# A nanobody against an SCP2 domain-containing protein

The target is an SCP2 domain-containing protein from Actinomycetes.

Target sequence: MTERFEAGSEQWMSALREVVEETLKGVDVTGVQVAFYEEYLNPPAHLLAHGETTLTWHVEIGEKAVAIGPGRVADPTFWIEADYEGVLRLVRALSTDPALPEIVRDLETKGRLRSFGDRSKLPPRIAAALVTMHDEIAKRTK

Starting nanobody, numbered sequentially along the chain: QVQLVESGGGLVQAGGSLRLSCAASGSTSSINYMGWYRQAPGKQRELVAAINSGGSIYYADSVKGRFTLSRDNAKNTVYLQMNSLKPEDTAVYYCNVNGNYAYWGQGTQVTVSS

Co-folded model of the target and the binder:
């Protein structure tokens, strides 16, 4: 059984770091330069760091290092902006959930989820790793 | 929305061949990645082969040299030619396409008997 954490909590962020590191262990990152962030609007106040108005985290994947941390990253490959309550429906769902396409469509048409950047440059092995990361963190999200 | 139509699974003797296809339709202009995963009983779903918009192709080591992925851009269709099939290739095979988000097919059973 995998313990589950509130999305955006310190414990959840620690779980995310573990997921990213574990997933990339077996992945060839030679020549890779990928960065992305997710910014959640209107999160519960207890999830906000002092002085912050959004819950934002980023991942950087490069040949020499992987970094996960708070805030945006400069020059991202892609990023999303989403309402916190709305995005929980995605964060909790496995990528294989048959409801997921409808959840995305609903959030996008209502302006609660917006996607930016260009994923077409991602090596397929990195794109696959991102799907694995999504599914693994979903298993650890309340 | 993207709709996926998979075909080509089935039962085959070891050493045989199968060809899987996956056609994407709908809002396909944002598709960046098309490929195939598989999941055997008791195992995690694993990436088998995939191609990105730029034409870069990945194959898992376990299938390299036996499986060939190809794409027909005009039809937004990807094909997986599976030759020299082994019992270890037995699994449900899932088409996967990515744009901003992943879309998955329903899966097609491939069974390779000795």
């Amino acid at each position: 059984m995998t313990e589950r954490f509130e999305a955006g909590s310190e414990q959840w962020m620690s779980a995310l770091r573990e997921v990213v590191e574990e997933t990339l262990k077996g992945v060839d990152v030679t020549g890779v330069q990928v960065a992305f962030y997710e910014e959640y609007l209107n999160p519960p106040a207890h999830l906000l760091a002092h002085g912050e108005t959004t819950l934002t985290w980023h991942v950087e994947i490069g040949e020499k290092a992987v970094a996960i941390g708070p805030g945006r990253v400069a020059d991202p490959t892609f990023w999303i902006e989403a309402d916190y309550e709305g995005v929980l429906r995605l964060v909790r769902a496995l990528s294989t959930d048959p409801a997921l396409p409808e959840i995305v469509r609903d959030l996008e048409t209502k302006g609660r989820l917006r996607s930016f950047g260009d994923r077409s440059k991602l090596p397929p092995r990195i794109a696959a790793a991102l799907v694995t990361m999504h599914d693994e963190i979903a298993k650890r999200t309340k | 929305q993207v709709q996926l139509v998979e075909s080509g699974g089935g039962l085959v003797q070891a050493g045989g061949s199968l060809r899987l296809s996956c056609a994407a339709s709908g809002s396909t202009s944002s598709i960046n990645y098309m490929g195939w995963y598989r999941q055997a009983p008791g195992k995690q779903r694993e990436l088998v082969a995939a191609i990105n918009s730029g034409g870069s192709i990945y194959y898992a080591d376990s299938v390299k040299g036996r499986f060939t992925l190809s794409r027909d851009n005009a039809k937004n269709t990807v094909y997986l030619q599976m030759n020299s099939l082994k019992p270890e290739d037995t699994a449900v095979y899932y088409c996967n396409v990515n744009g901003n988000y992943a879309y998955w097919g329903q899966g097609t059973q491939v069974t390779v008997s000795s």

Every structure, gain and loss described here is computed rather than measured.

## CDR3 and the edge of CDR2

Trial 1 examines Ser56→Gly in CDR2 with Asn98→Trp in CDR3, and the result is a predicted loss relative to the parent, here the starting design. Ser56 only grazes target Pro124, as Asn98 does target Ala127 and Val131. Tryptophan may be too bulky there, but the variant has no reliable pose to show it.

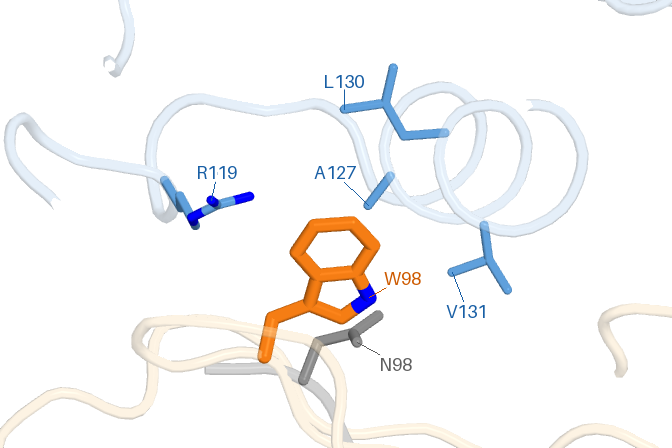
Asn98→Trp near target Ala127 and Val131, with the old side chain gray, the new one orange and target residues blue. These views use one predicted model apiece and draw its polar contacts as dashes; the description keeps to bonds found in a majority of the models.

Trial 2, Ser56→Val with Tyr101→Gln, is a drop, predicted to bind far worse. In the parent, CDR3's Tyr101 rests against target Val104 and Leu113. Polar glutamine plausibly suits that greasy patch poorly, though its placement is uncertain.

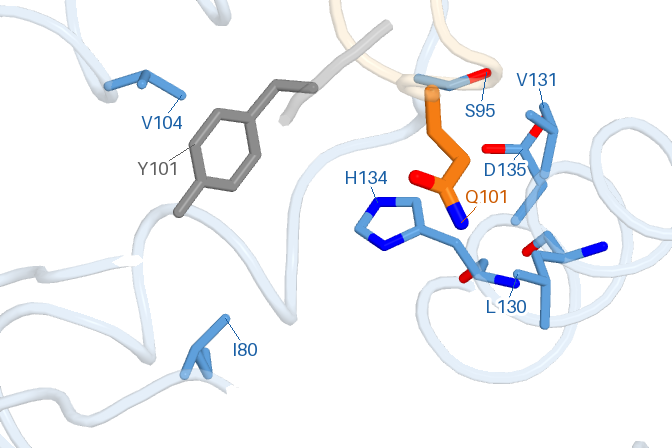
Tyr101→Gln overlaid on the parent's pose, with target Val104, Val131 and His134.

After Asn100→Gly and Tyr101→Arg in trial 3, the binder is expected to bind far more loosely. Asn100's backbone hydrogen-bonds to target Arg119 in the parent. Glycine may slacken the loop while arginine brings charge to a hydrophobic patch; no dependable complex emerges to check either idea.

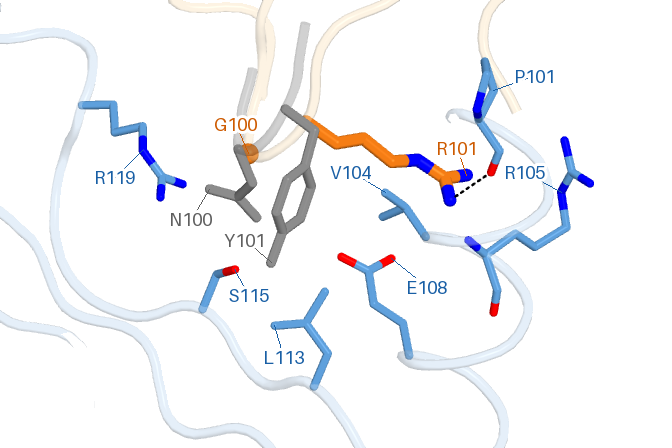
Asn100→Gly and Tyr101→Arg with target Val104, Leu113 and Arg119.

When it comes to Tyr101→Ile and Tyr103→Asp in trial 4, predicted binding gets far worse, and the pose is unresolved. Isoleucine stays hydrophobic, but aspartate replaces the CDR3 ring lying against target Pro101, so the loss cannot be pinned on position 101.

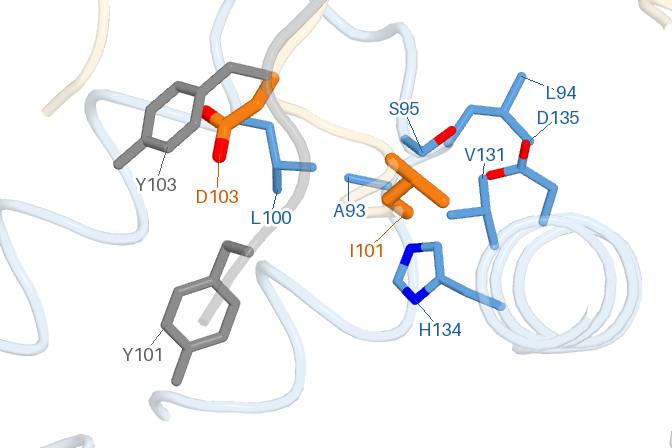
Tyr101→Ile and Tyr103→Asp overlaid on the parent's pose, with target Ser95, Leu100 and Val131.

Trial 5 tests Ser56→Thr with Tyr101→Gly, and the result is a large computed loss. Threonine is a mild change at the rim, whereas glycine leaves no side chain to cover target Val104 and Leu113. That seems the likelier cause, though the variant cannot be placed reliably.

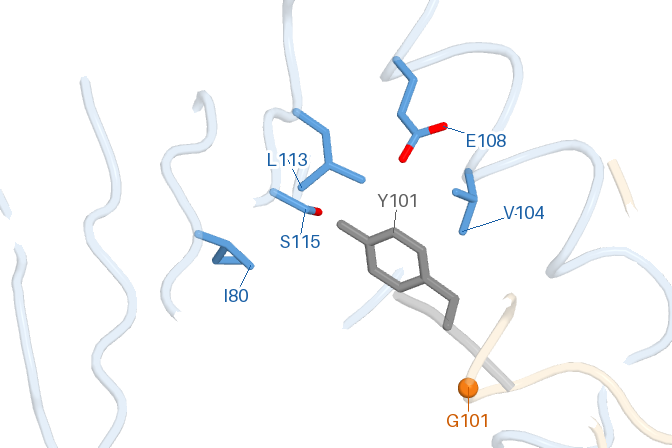
Tyr101→Gly overlaid on the parent's pose, with target Val104 and Leu113.

## Around the target's Arg119–Pro124 stretch

Trial 6, Ile51→Trp with Ser56→Leu, is dropped, with weaker predicted binding. Both CDR2 residues just brush target Pro124 in the parent. Larger side chains may crowd or reshape CDR2, but their contacts remain uncertain.

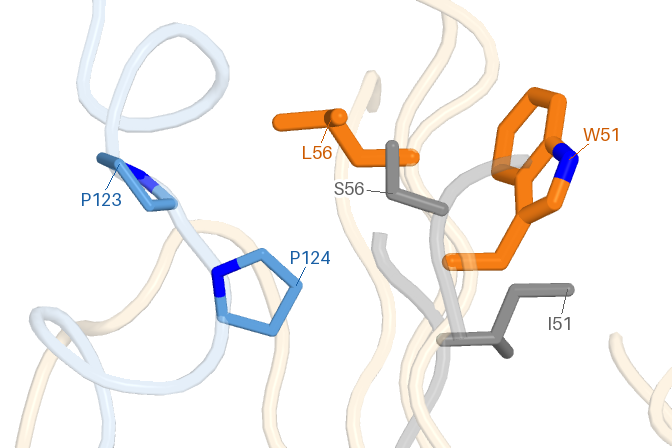
Ile51→Trp and Ser56→Leu with target Pro123 and Pro124.

After Tyr33→Gly in CDR1 and Tyr58→His in CDR2, trial 7's binder is predicted to bind far tighter. Gly33 gives up the tyrosine's contacts with target Pro124 and Ala127, while His58 preserves those with target Pro124 and Arg125. Binder Ser53 gains a backbone-to-backbone hydrogen bond with target Ser120. Shedding bulk may let the backbones approach, though neither swap is tested alone. This variant becomes the parent.

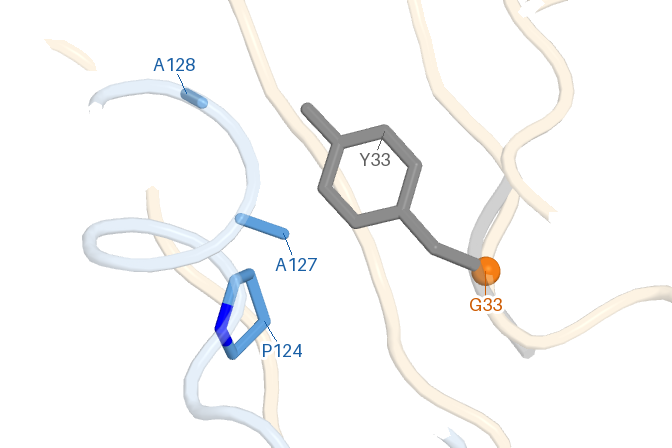
Tyr33→Gly with target Pro124, Ala127 and Ala128.

With Gly54→Asn in CDR2 and Gly99→Glu in CDR3, modelled binding in trial 8 gets far worse, leaving no credible pose. The glycines lightly touch target Ser120 and Arg119, respectively. Glutamate could in principle pair with arginine, but these loops may need glycine's small size or backbone freedom.

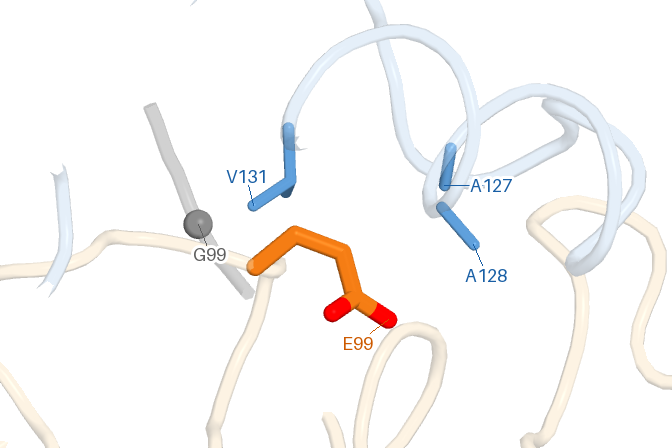
Gly99→Glu overlaid on the parent's pose, with target Ala127, Ala128 and Val131.

Trial 9 examines Ile51→Phe with Ser56→Trp, giving a large predicted loss. Glancing contacts with target Pro124 give way to an uncertain pose. As in trial 6, enlarging both positions seems to fit poorly.

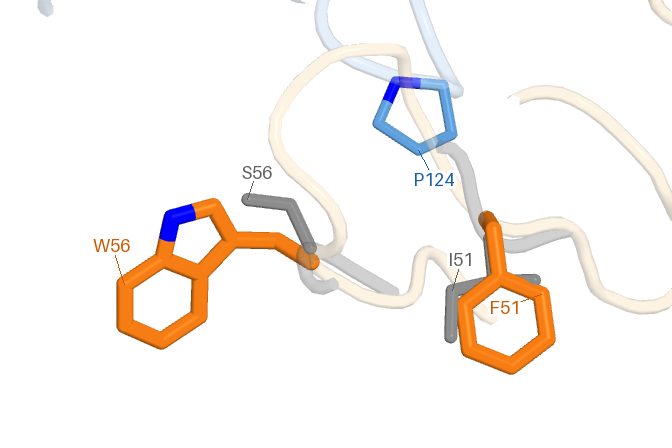
Ile51→Phe and Ser56→Trp overlaid on the parent's pose, with target Pro124.

## The CDRs across the target's loop and helices

Trial 10, Asn32→Val with Tyr101→Val, is a keeper, predicted to bind better. In CDR1, Val32 retains contact with target Arg119 and Ser120. Tyr101 in the parent meets target Val104 and Leu113 and hydrogen-bonds to Ser115; Val101 instead nestles against target Leu100, Pro101 and Val104. Binder Asn100 also loses contact with target Ser115. A compact hydrophobe may suit this helix, although the credit is shared. Both swaps enter the parent.

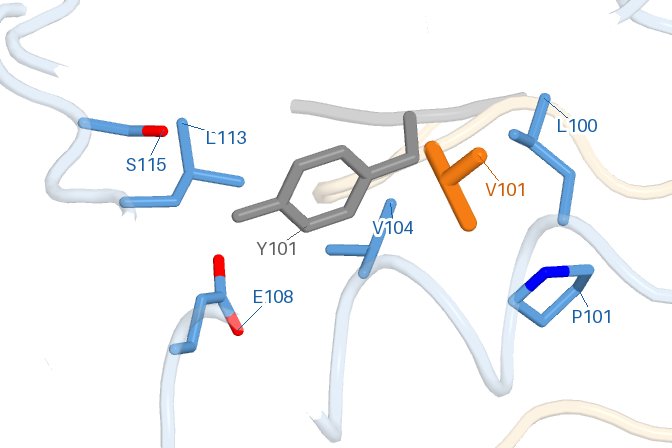
Tyr101→Val with target Leu100, Pro101, Val104 and Leu113.

After Asn52→Tyr and Asn100→Asp in trial 11, binding is expected to be far looser, with no trustworthy pose. CDR2's Asn52 hydrogen-bonds to the backbone of target Leu122 and leans on Pro124, a geometry tyrosine is unlikely to reproduce. Asn100 skims target Val104 and Glu108, where aspartate could meet charge repulsion.

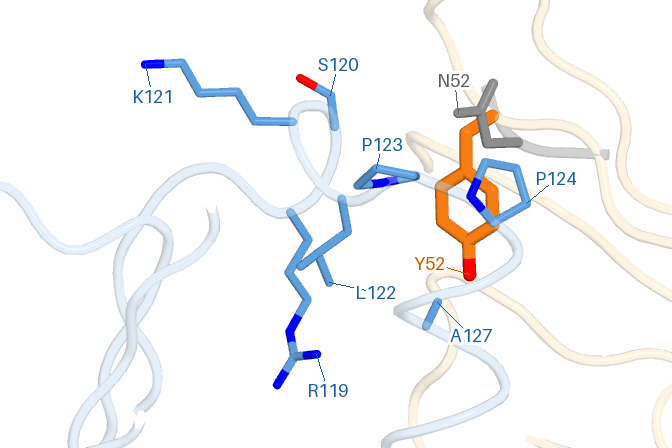
Asn52→Tyr with target Leu122 and Pro124.

As for Ser53→Tyr with Asn100→Trp in trial 12, predicted binding gets far worse. Ser53 sits against target Ser120, their backbones hydrogen-bonded, probably leaving little room for a ring. Tryptophan may likewise crowd target Val104 and Glu108, but neither new residue can be located with confidence.

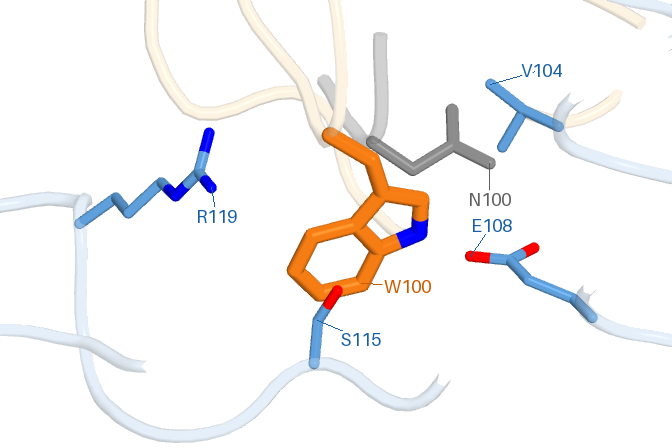
Asn100→Trp with target Val104, Glu108 and Arg119.

Trial 13 tests Asn52→His with Gly54→Glu, and the result is a large modelled loss without a settled pose. Histidine may break the bond to target Leu122, while glutamate replaces a glycine grazing target Ser120 and Lys121. Any attraction to that lysine apparently fails to compensate.

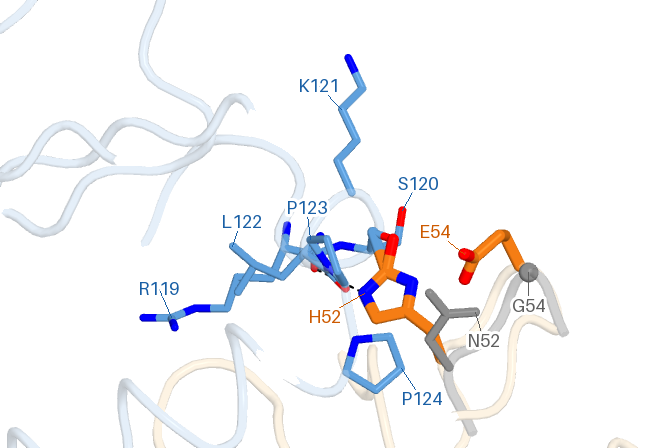
Asn52→His and Gly54→Glu with target Ser120, Lys121 and Leu122.

Trial 14, Ile51→Leu with Asn100→Pro, is a drop, computed to bind far worse. Leu51 still brushes target Pro124, and Pro100 skims target Val104, Glu108 and now Arg119. Binder Ser56 gains packing against target Pro124, while framework Gln1 loses its packing and hydrogen bond with target Pro101. Proline may strain CDR3, but these modest contact changes hardly explain the size of the loss.

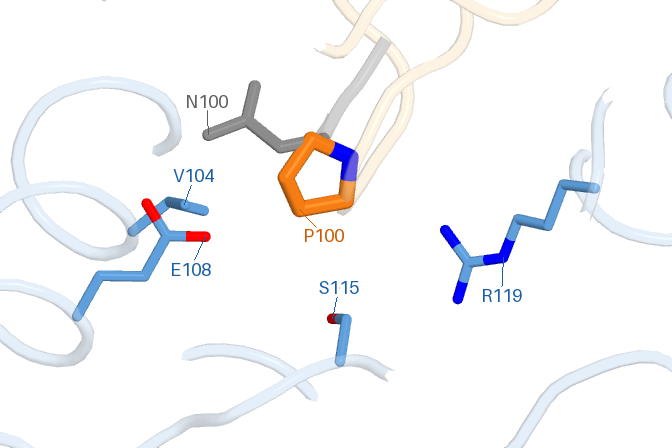
Asn100→Pro with target Val104, Glu108 and Arg119.

After Val32→Tyr and Asn98→Lys in trial 15, the binder is predicted to bind tighter. Tyr32 gives up packing with target Ser120 but lies against Arg119 and adds a hydrogen bond to it. Lys98 reaches target Ala127 and Val131, where asparagine has no steady contact, presumably using the hydrocarbon part of its long side chain. Either swap could contribute, and both enter the parent.

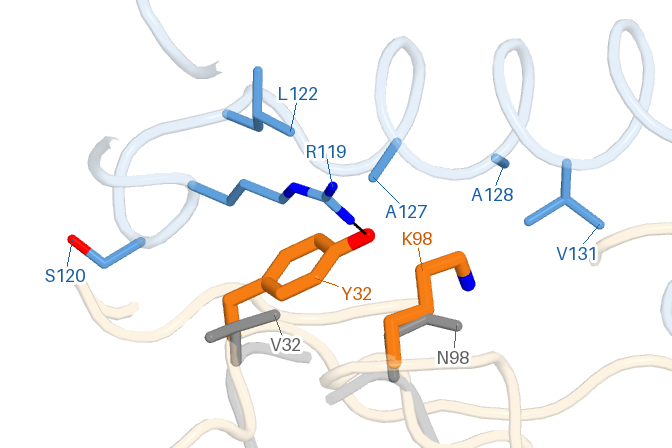
Val32→Tyr and Asn98→Lys with target Arg119, Ala127 and Val131.

When it comes to Tyr32→Asn and Ile57→Ala in trial 16, computed binding gets far worse and the pose becomes doubtful. Asparagine probably cannot match tyrosine's hold on target Arg119. Yet earlier parents tolerate Asn32, so trimming CDR2's Ile57 may matter too, despite its faint contact with target Pro124.

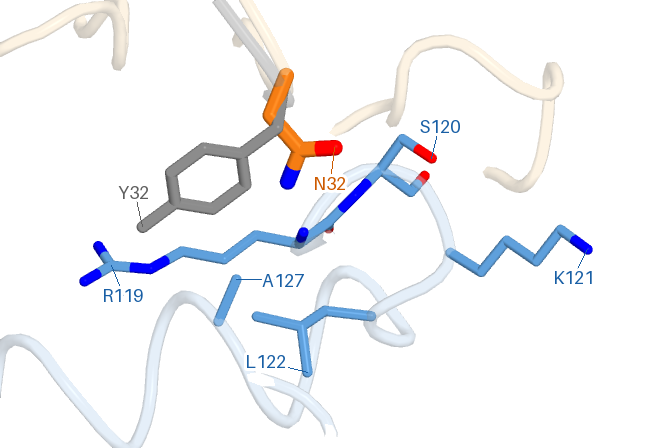
Tyr32→Asn overlaid on the parent's pose, with target Arg119 and Ser120.

Trial 17 examines Tyr32→His with Gly54→Ala, and the result is a large predicted loss. The shorter histidine may miss the hydrogen bond to target Arg119, and even alanine may disturb CDR2 beside target Ser120. No reliable pose distinguishes these explanations.

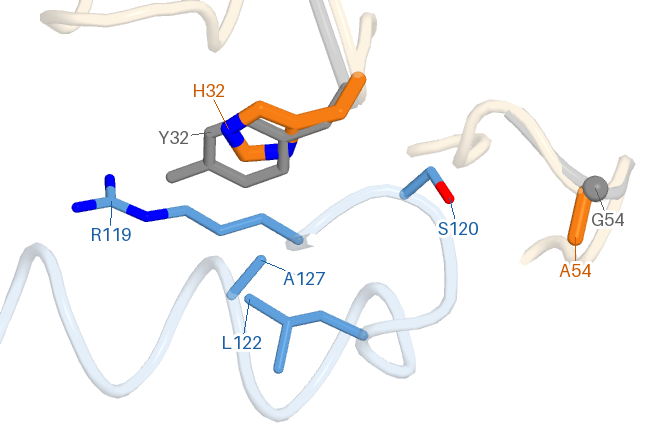
Tyr32→His and Gly54→Ala overlaid on the parent's pose, with target Arg119 and Ser120.

## The whole interface

The best design comes from trial 15 and carries Asn32→Tyr, Tyr33→Gly, Tyr58→His, Asn98→Lys and Tyr101→Val. It is predicted to bind far better than the start, with a confidently modelled interface.

Final sequence: QVQLVESGGGLVQAGGSLRLSCAASGSTSSIYGMGWYRQAPGKQRELVAAINSGGSIHYADSVKGRFTLSRDNAKNTVYLQMNSLKPEDTAVYYCNVKGNVAYWGQGTQVTVSS

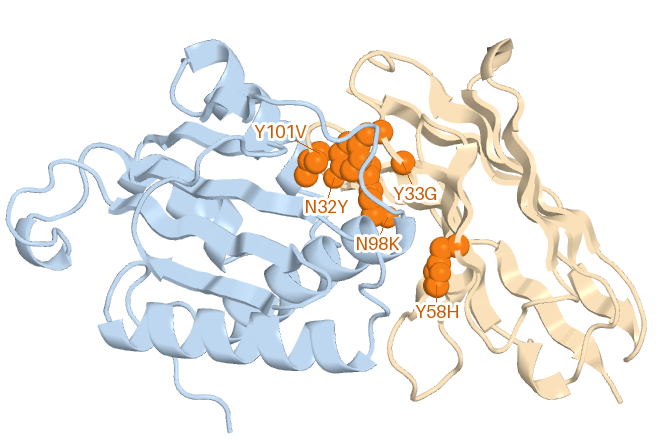
The final complex, with the target pale blue, the binder pale orange and side chains that differ from the start as orange spheres.

Along the target's Arg119–Arg125 stretch, the predictions favor a close fit: binder Tyr32 bonding to target Arg119, a small Ser53 against target Ser120, Asn52's amide bonding to the target's Leu122 backbone, and His58 against target Arg125. Glycine is favored at binder positions 33, 54 and 99.

On the helices, they favor mostly nonpolar packing: compact Val101 on target Leu100, Pro101 and Val104, aromatic Tyr103 on target Pro101, and long Lys98 on target Ala127 and Val131. Neutral Asn100 adds a hydrogen bond to target Glu108. The untested framework residues Gln1, Leu47 and Trp104 extend the interface to target Glu102, Ala128 and Ser95, respectively.

The predictions disfavor paired bulk at binder positions 51 and 56, rings at 52 or 53, replacing Asn100 or the glycines at 54 and 99, a polar residue or glycine at 101, and aspartate at 103. Because every trial pairs two swaps, each single-position preference remains an inference.